Q: How does a small protein hold on to a surface where charged arginines sit among nonpolar side chains and exposed backbone? That is the problem at this site on an Actinomycetes protein described as a DNA-binding HxlR family transcriptional regulator/putative sterol carrier protein.

The target sequence, possibly a single domain, is: MSGMRSYGDPCGVARGLDVIGERWALLVVRDLLLGPKRFNDLHAGLSGVSPNVLTQRLRDLTEHGVVQRRDLPPPTRVRLYELTDRGRALEPLVLHLGRWGSQTATAPDGLLGIDSILLSIKAGFDPTRAAYLHGIYELHIDADTYFIEVTDDSLHISRDSAPTPPHATLTTDLDTLRAICDHQITPAAAVDSGSLHLGGDEHAKQRLTDLLLASFMPAPQPADMP

The starting minibinder, 88 residues long, is: MKKETEEKIEKLIQKFKNEGNKDAVAALEEAVKYYKKSGGNDDGYSPFAIFVLDYHPFLEEEILKVIYNLLPEGSRSRKIVEAFLKAR

Folding the sequences together gives this model.
Amino acid sequence: MSGMRSYGDPCGVARGLDVIGERWALLVVRDLLLGPKRFNDLHAGLSGVSPNVLTQRLRDLTEHGVVQRRDLPPPTRVRLYELTDRGRALEPLVLHLGRWGSQTATAPDGLLGIDSILLSIKAGFDPTRAAYLHGIYELHIDADTYFIEVTDDSLHISRDSAPTPPHATLTTDLDTLRAICDHQITPAAAVDSGSLHLGGDEHAKQRLTDLLLASFMPAPQPADMP
Amino acid sequence: MKKETEEKIEKLIQKFKNEGNKDAVAALEEAVKYYKKSGGNDDGYSPFAIFVLDYHPFLEEEILKVIYNLLPEGSRSRKIVEAFLKAR
């Protein structure tokens, strides 16, 4: 079902929903928060969206100045989609909606994608711990590379190599990362089994695993929960 | 797939290989593999259409026509490629 083109309501909430209120629209924004993606990558990350619907959402978001196209030069010639500054300004809304939505009593059966997991780390970040967590960390998840940078009171995540030598590195697969963030397996147990590899000094490794454990993901619900 | 069409697609694959564009090569090879398994009759979205969505700014009109003709008449995938041909 397509969303509404306009509510005709001058309220900022309604005007915002005129831009991002259609099905899939805000999820496209979510999946671009960590960096640009080609169409195929967006499509793969949005289970159930048809290429026609995704094309329409990208067109609409571009027309409203939320998304922009970028064509890479040789040798990687591909069309990428990325957020504009206006689009990136939606990040606090996406994170807050994620926290609010995670309090719903029943979780769907699906598995969290990589963007959702990494954004949960941002959502769970406690700025009062920034001095302890300060540094640059590089994550190798399957075939992709991300970095996390913690500065004075903020945390930044990007789908890119760290801009300076990272204090610690982590190599794993998506299933293992998901299990650690869901508190299904400890980082130590994952290292012992060989599914997680950490590099760097011991203090930086501890800070990195502390970041993963503080992610805003609901713990599994006990089977007898009313 | 006609032999002439297959040769044109292989030439495109080789062009991307020569450029070092591994992602484009993988996408085209997957699309060819999918087409050969389905016989061109799958009612889903063809990987050829997804390839066009990623790479259309860099494709010659002749290649878009080749891909268009590979896709079933009336299919949603063919309509996607048709839109890029009309924009030329």
């Amino acid at each position: 079902m397509s969303g509404m083109r306009s509510y005709g309501d001058p309220c900022g909430v309604a005007r915002g929903l005129d831009v991002i209120g259609e099905r899939w629209a805000l999820l496209v924004v979510r999946d671009l928060l960590l960096g640009p993606k080609r169409f195929n990558d967006l499509h793969a990350g949005l289970s159930g969206v048809s290429p026609n619907v995704l094309t329409q959402r990208l067109r609409d978001l571009t027309e409203h100045g939320v998304v922009q196209r970028r064509d890479l030069p040789p040798p990687t010639r591909v069309r990428l989609y990325e957020l504009t500054d206006r689009g990136r300004a939606l990040e606090p809304l996406v994170l807050h909606l994620g926290r609010w939505g995670s309090q719903t009593a029943t979780a769907p059966d699906g598995l969290l994608g990589i963007d959702s997991i990494l954004l949960s780390i941002k959502a769970g970040f406690d700025p009062t711990r920034a001095a302890y967590l300060h540094g640059i960390y590089e994550l190798h998840i399957d075939a992709d590379t991300y970095f996390i940078e913690v500065t004075d009171d903020s945390l930044h995540i990007s789908r890119d190599s760290a801009p300076t030598p990272p204090h610690a590195t982590l190599t794993t697969d998506l299933d293992t990362l998901r299990a650690i963030c869901d508190h299904q397996i400890t980082p130590a147990a994952a290292v012992d089994s060989g599914s997680l590899h950490l590099g760097g000094d011991e203090h930086a490794k501890q800070r990195l695993t502390d970041l993963l454990l503080a992610s805003f993901m609901p713990a599994p619900q006990p089977a007898d929960m009313p | 797939m006609k032999k002439e069409t297959e040769e044109k697609i292989e030439k495109l694959i080789q062009k991307f290989k020569n450029e070092g564009n591994k992602d484009a090569v993988a996408a085209l090879e997957e699309a060819v593999k999918y087409y050969k398994k389905s016989g061109g009759n799958d009612d889903g979205y063809s990987p050829f259409a997804i390839f066009v969505l990623d790479y259309h700014p860099f494709l010659e009109e002749e290649i878009l026509k080749v891909i268009y003709n590979l896709l079933p008449e009336g299919s949603r995938s063919r309509k996607i490629v048709e839109a890029f041909l009309k924009a030329r």

A: All structures and binding effects here are computed, and none is an experimental measurement. The site combines helical target residues, including F39, N40 and P51, with strand residues D71 and R79 and loop residues such as R38 and P75 to V78. The binder meets it mainly through helix 3, with further contacts from helix 1 and loops. Each trial is compared with the template, meaning the best design up to that point.

Q: What do L53N and F58D do together?

A: The modelled interaction gets much weaker. In the binder's helix 3, L53 rests on target F39, and F58 lies against target D71, R77 and V78. With small polar replacements, the binder cannot be placed reliably. Lost nonpolar packing is a likely cause, though the pair does not reveal each substitution's share.

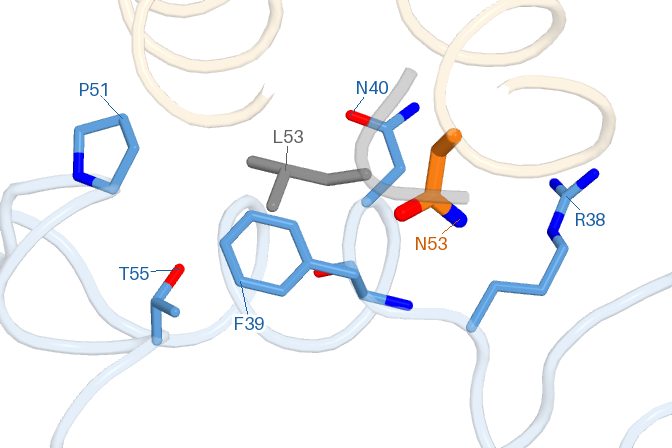
L53N is shown with the old side chain in gray, the new one in orange, and target R38, F39, N40, P51 and T55 in blue. In every panel, a dashed line is a polar contact in that particular model; a bond that most other predictions lack is treated as absent in the text.

Q: How does I80A fare?

A: It brings a predicted loss. Binder I80, in helix 5, only grazes target P51 and N52, yet the alanine variant has no dependable bound arrangement. So light a contact explains little, and the isoleucine may also support the binder's own fold.

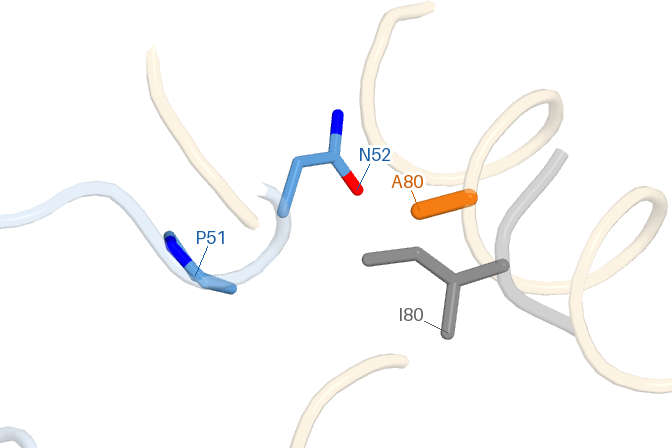
I80A is laid onto the earlier design's pose beside target P51 and N52.

Q: What about Y45L?

A: This substitution is predicted to be very damaging. Y45 sits in a binder loop against target S50 and P51, and with leucine the docking becomes uncertain. Aromatic rings often stack well on proline, so a branched side chain may be a poor substitute despite being hydrophobic.

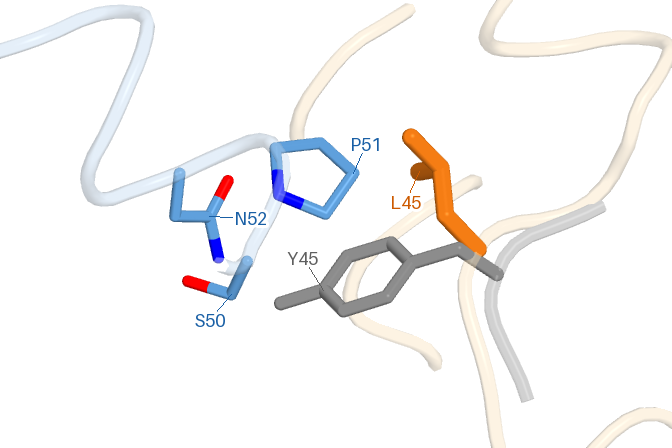
Y45L is superimposed on the earlier pose, with target S50, P51 and N52.

Q: And Y55Q?

A: The predicted loss is large. From helix 3, binder Y55 hydrogen-bonds to target R38 while leaning on target R77 and V78. The glutamine variant gives no trustworthy complex. Glutamine can form hydrogen bonds too, but probably cannot replace the ring's reach and broad packing surface.

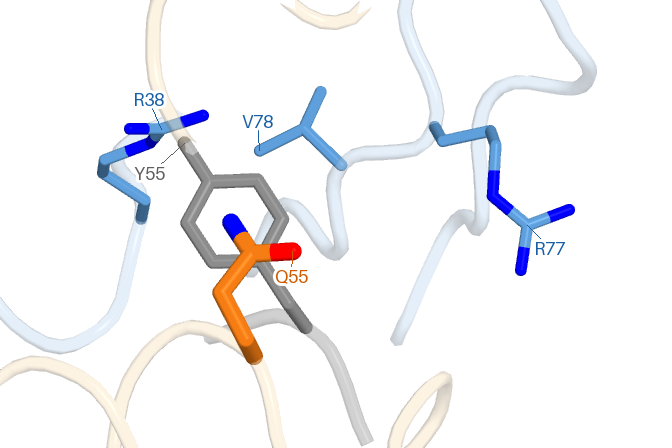
Y55Q appears with target R38, R77 and V78.

Q: What happens with I80T?

A: The modelled interaction gets weaker. The isoleucine's faint contact with target P51 and N52 gives way to an uncertain placement of the binder. Threonine branches like isoleucine but is smaller and more polar, which suggests that branching alone is insufficient.

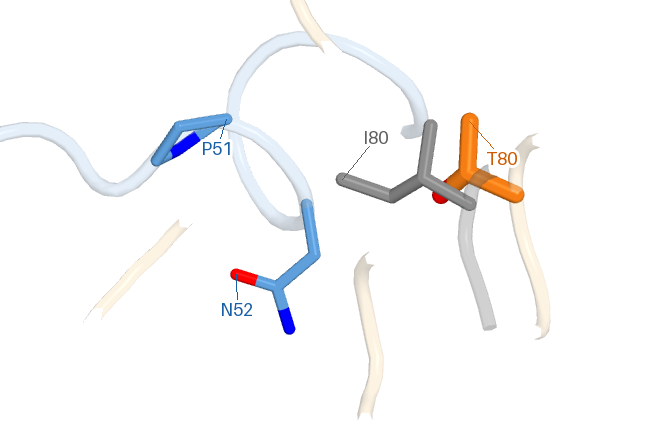
I80T is drawn next to target P51 and N52.

Q: And I80N, at the same position?

A: That gives a large predicted loss, again with no reliable position for the binder. Alanine, threonine and asparagine all give up nonpolar bulk, which helix 5 may need in order to sit properly. This is an inference, since the slight contact with target P51 and N52 hardly accounts for the effect.

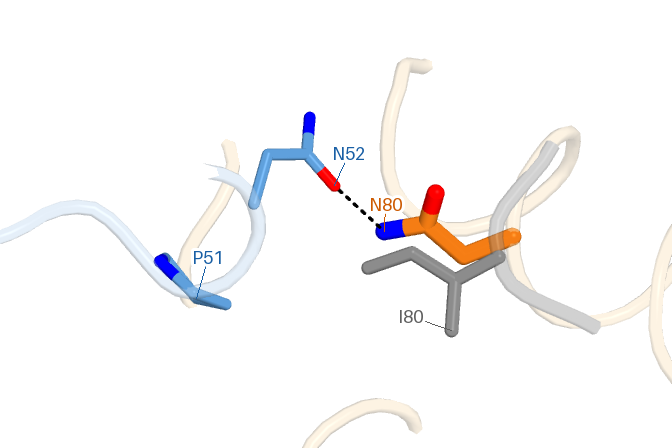
Target P51 and N52 accompany I80N in this close-up.

Q: What does P57N do?

A: It is predicted to be damaging. Binder P57, in helix 3, nestles against target strand residues D71 and R79, whereas the asparagine's contacts cannot be assigned with confidence. Proline's compact ring may supply both a close fit and a backbone restraint that asparagine lacks.

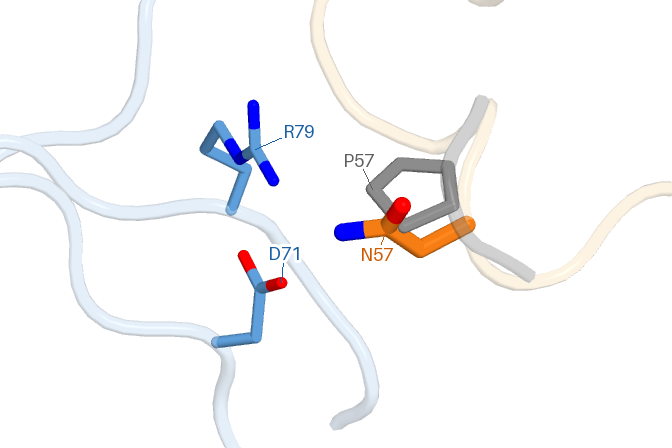
P57N is overlaid on the earlier pose near target D71 and R79.

Q: How do Y45E and F58Y fare as a pair?

A: Together they weaken the modelled interaction and leave the bound geometry unresolved. Y45E removes the ring that meets target S50 and P51, while F58Y adds a hydroxyl to the ring beside target D71, R77 and V78. Either could be responsible. The starting design remains the template.

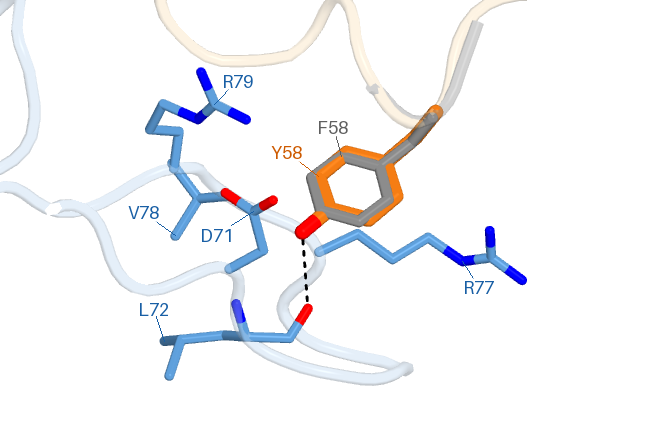
F58Y is shown among target D71, L72, R77, V78 and R79.

Q: What comes of A27D with R76P?

A: The modelled interaction gets much stronger, and both substitutions enter the template. Binder A27, in helix 2, has no lasting target contact, but D27 forms a salt bridge with target R38. That arginine already engages binder D54 and Y55, and its guanidinium group can serve several partners. In helix 5, binder R76 only brushes target N52, and P76 has no consistent contact.

The new salt bridge is an appealing explanation, but removing a positive charge near an arginine-rich site, or stiffening the backbone, might also help. Neither substitution appears alone, so the credit belongs to the pair.

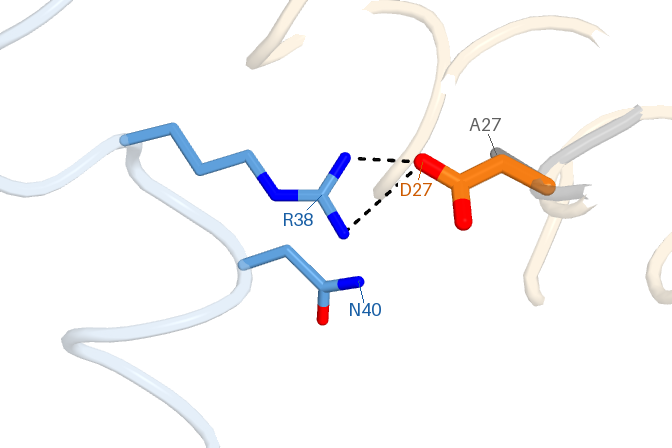
A27D is pictured with target R38 and N40.

Q: On this template, what does E19R do?

A: It causes a large predicted loss. Binder E19, in helix 1, forms a salt bridge with target R77. R19 still touches that residue but puts two positive charges close together, so repulsion probably replaces attraction. Elsewhere, binder N21 trades its hydrogen bond to the target's R77 backbone for one to the T76 backbone, and binder P57 loses contact with target R79.

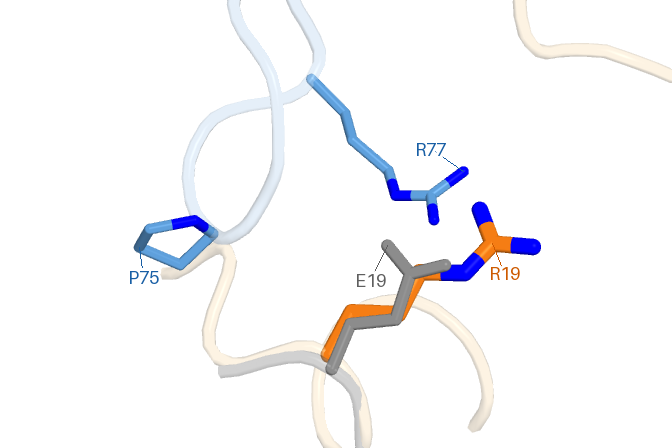
E19R is seen alongside target P75 and R77.

Q: What is the result of F58E?

A: The modelled interaction becomes far weaker, with no convincing docked arrangement. Binder F58 covers target D71, V78 and R77. Glutamate might seem a partner for the arginine, but it removes the aromatic surface and would bring negative charge near the aspartate, and both changes could be costly.

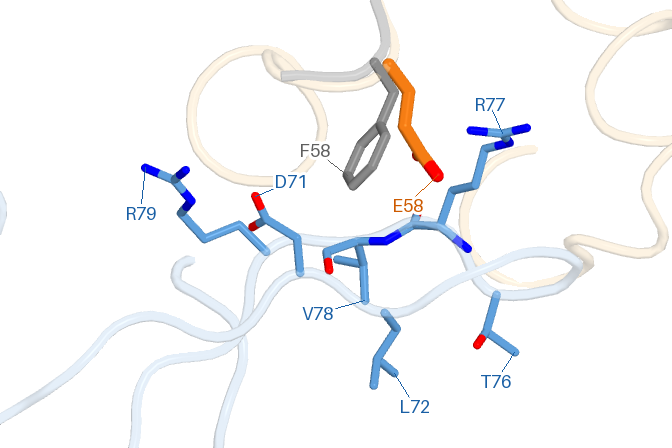
F58E is placed on the earlier pose with target D71, L72 and T76 to R79.

Q: How about A83E?

A: It is predicted to be advantageous, and it joins D27 and P76 in the template. Neither alanine nor glutamate at this helix 5 position keeps in touch with the target, so direct contacts do not explain the gain. Longer-range attraction to the target's arginines is one possibility, and an effect on the binder's own helix is another.

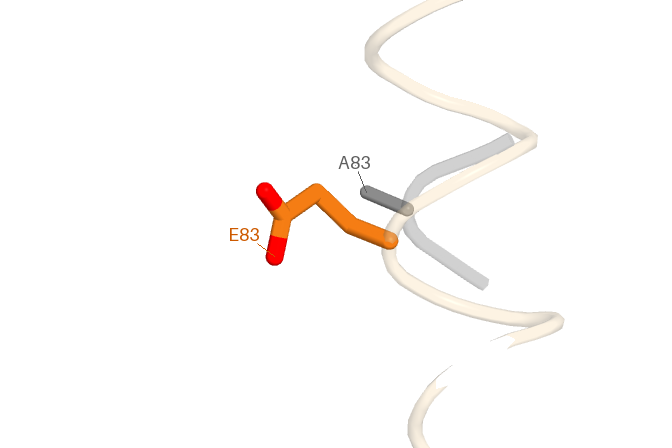
A83E is shown with no target residue close enough to be drawn.

Q: What follows from D54M and Y55W together?

A: A large predicted loss follows, and the binder adopts a different pose. In the template, binder D54 forms a salt bridge with target R38, touches target V78 and hydrogen-bonds to the backbone of target F39 and N40. Its own backbone also bonds to that of target R79.

M54 instead lies against target T55 and R59, with a backbone hydrogen bond to the latter. Binder W55 merely skims target R69, giving up the tyrosine's contacts with target R38, R77 and V78. Methionine cannot reproduce a carboxylate's bonding, and tryptophan may be too bulky, but their effects cannot be separated.

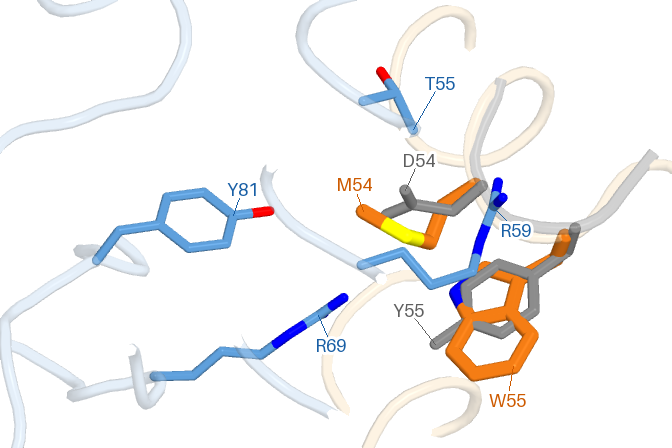
D54M and Y55W are shown with the old binder laid onto the new pose, near target T55, R59, R69 and Y81.

Q: What does N21D change?

A: It makes the modelled interaction much weaker. From a binder loop, N21 hydrogen-bonds to the backbone of target P75 and R77. D21 stays against target P75 and T76 but loses those bonds, gaining a salt bridge with target R77, which binder F16 now also touches. Asparagine's amide can donate hydrogen bonds to backbone carbonyls and a carboxylate cannot, so the new charge pair apparently fails to compensate.

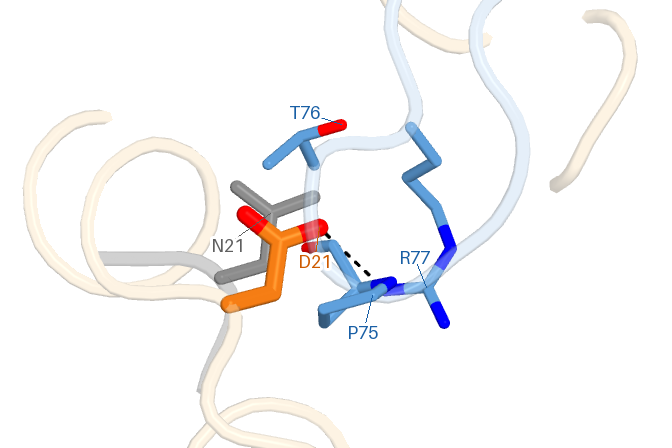
N21D appears beside target P75, T76 and R77.

Q: How does F58M compare with the template?

A: It is predicted to be severely damaging. The phenylalanine's fit against target D71, R77 and V78 gives way to an unsettled complex. Since methionine is also nonpolar, this spot seems to need the shape of a flat, rigid ring as well as hydrophobicity.

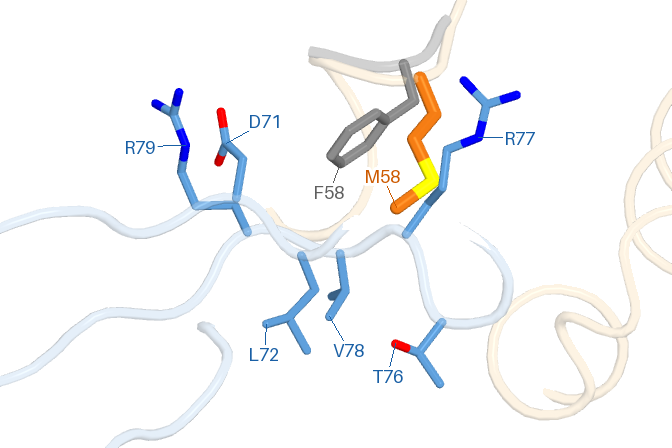
F58M is mapped onto the earlier pose among target D71, L72 and T76 to R79.

Q: And Y45F combined with F58V?

A: The pair produces a large predicted loss, and neither new side chain can be located reliably on the target. Y45F keeps a ring at the position facing target P51 but drops the hydroxyl. F58V shortens the side chain that reaches target D71, R77 and V78. The other position 58 variants make valine a plausible cause, without showing that Y45F is tolerated.

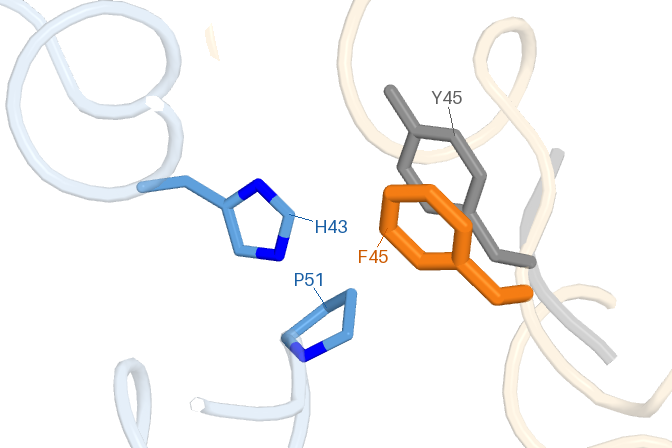
Y45F is drawn with target H43 and P51.

Q: What about N21D with L53Y?

A: The modelled interaction weakens sharply, and the binding geometry is uncertain. N21D removes the amide that bonds to the backbone of target P75 and R77, while L53Y enlarges the side chain resting on target F39. N21D alone already gives a large predicted loss, so the tyrosine's own effect is unknown.

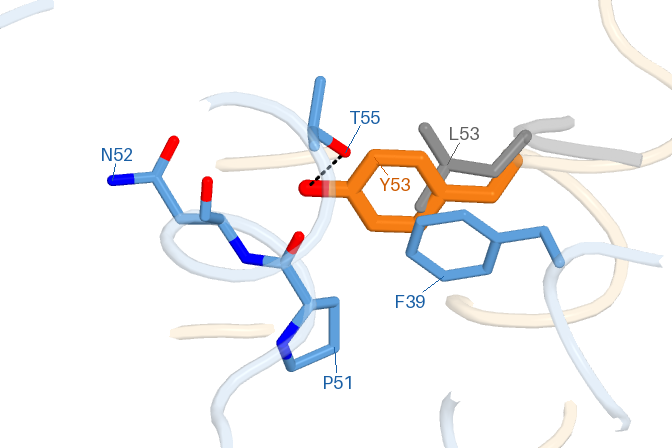
L53Y is displayed near target F39, P51, N52 and T55.

Q: Which design ranks highest overall?

A: It is the template carrying A27D, R76P and A83E. Its modelled interaction is much stronger than that of the starting design, and its interface is predicted with confidence.

Its sequence is: MKKETEEKIEKLIQKFKNEGNKDAVADLEEAVKYYKKSGGNDDGYSPFAIFVLDYHPFLEEEILKVIYNLLPEGSPSRKIVEEFLKAR

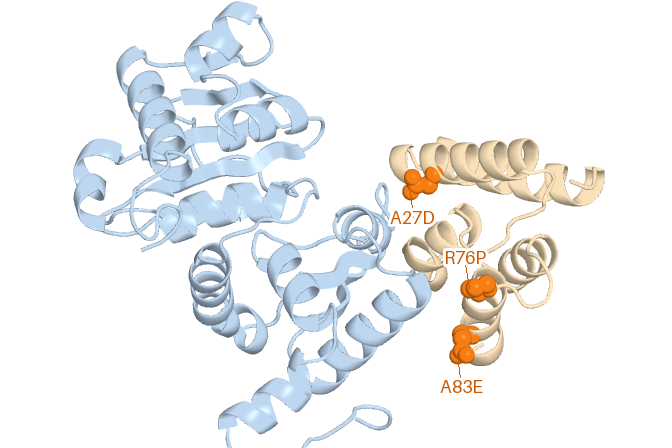
The whole final complex has the target in pale blue and the binder in pale orange, with side chains that differ from the start as orange spheres.

Q: What does this target want from a binder?

A: The predictions favor acidic side chains facing its arginines: binder E19 at target R77, and binder D54 and D27 at target R38, although the evidence for those aspartates comes from paired substitutions. At binder position 21, they favor a neutral amide that can bond to the target's loop backbone.

Around these polar contacts, they favor closely fitting nonpolar surfaces. Binder Y45 meets target P51, binder Y55 and F58 cover target R77 and V78, binder I50 and L53 rest on target F39, and binder P57 fits against target D71 and R79. In helix 5, the preferred design keeps nonpolar I80 and acidic E83, for reasons the contacts leave open.

The predictions argue against a positive charge at binder position 19, a carboxylate at 21, small or polar residues at 80, and removal of the aromatic rings at 45, 55 and 58.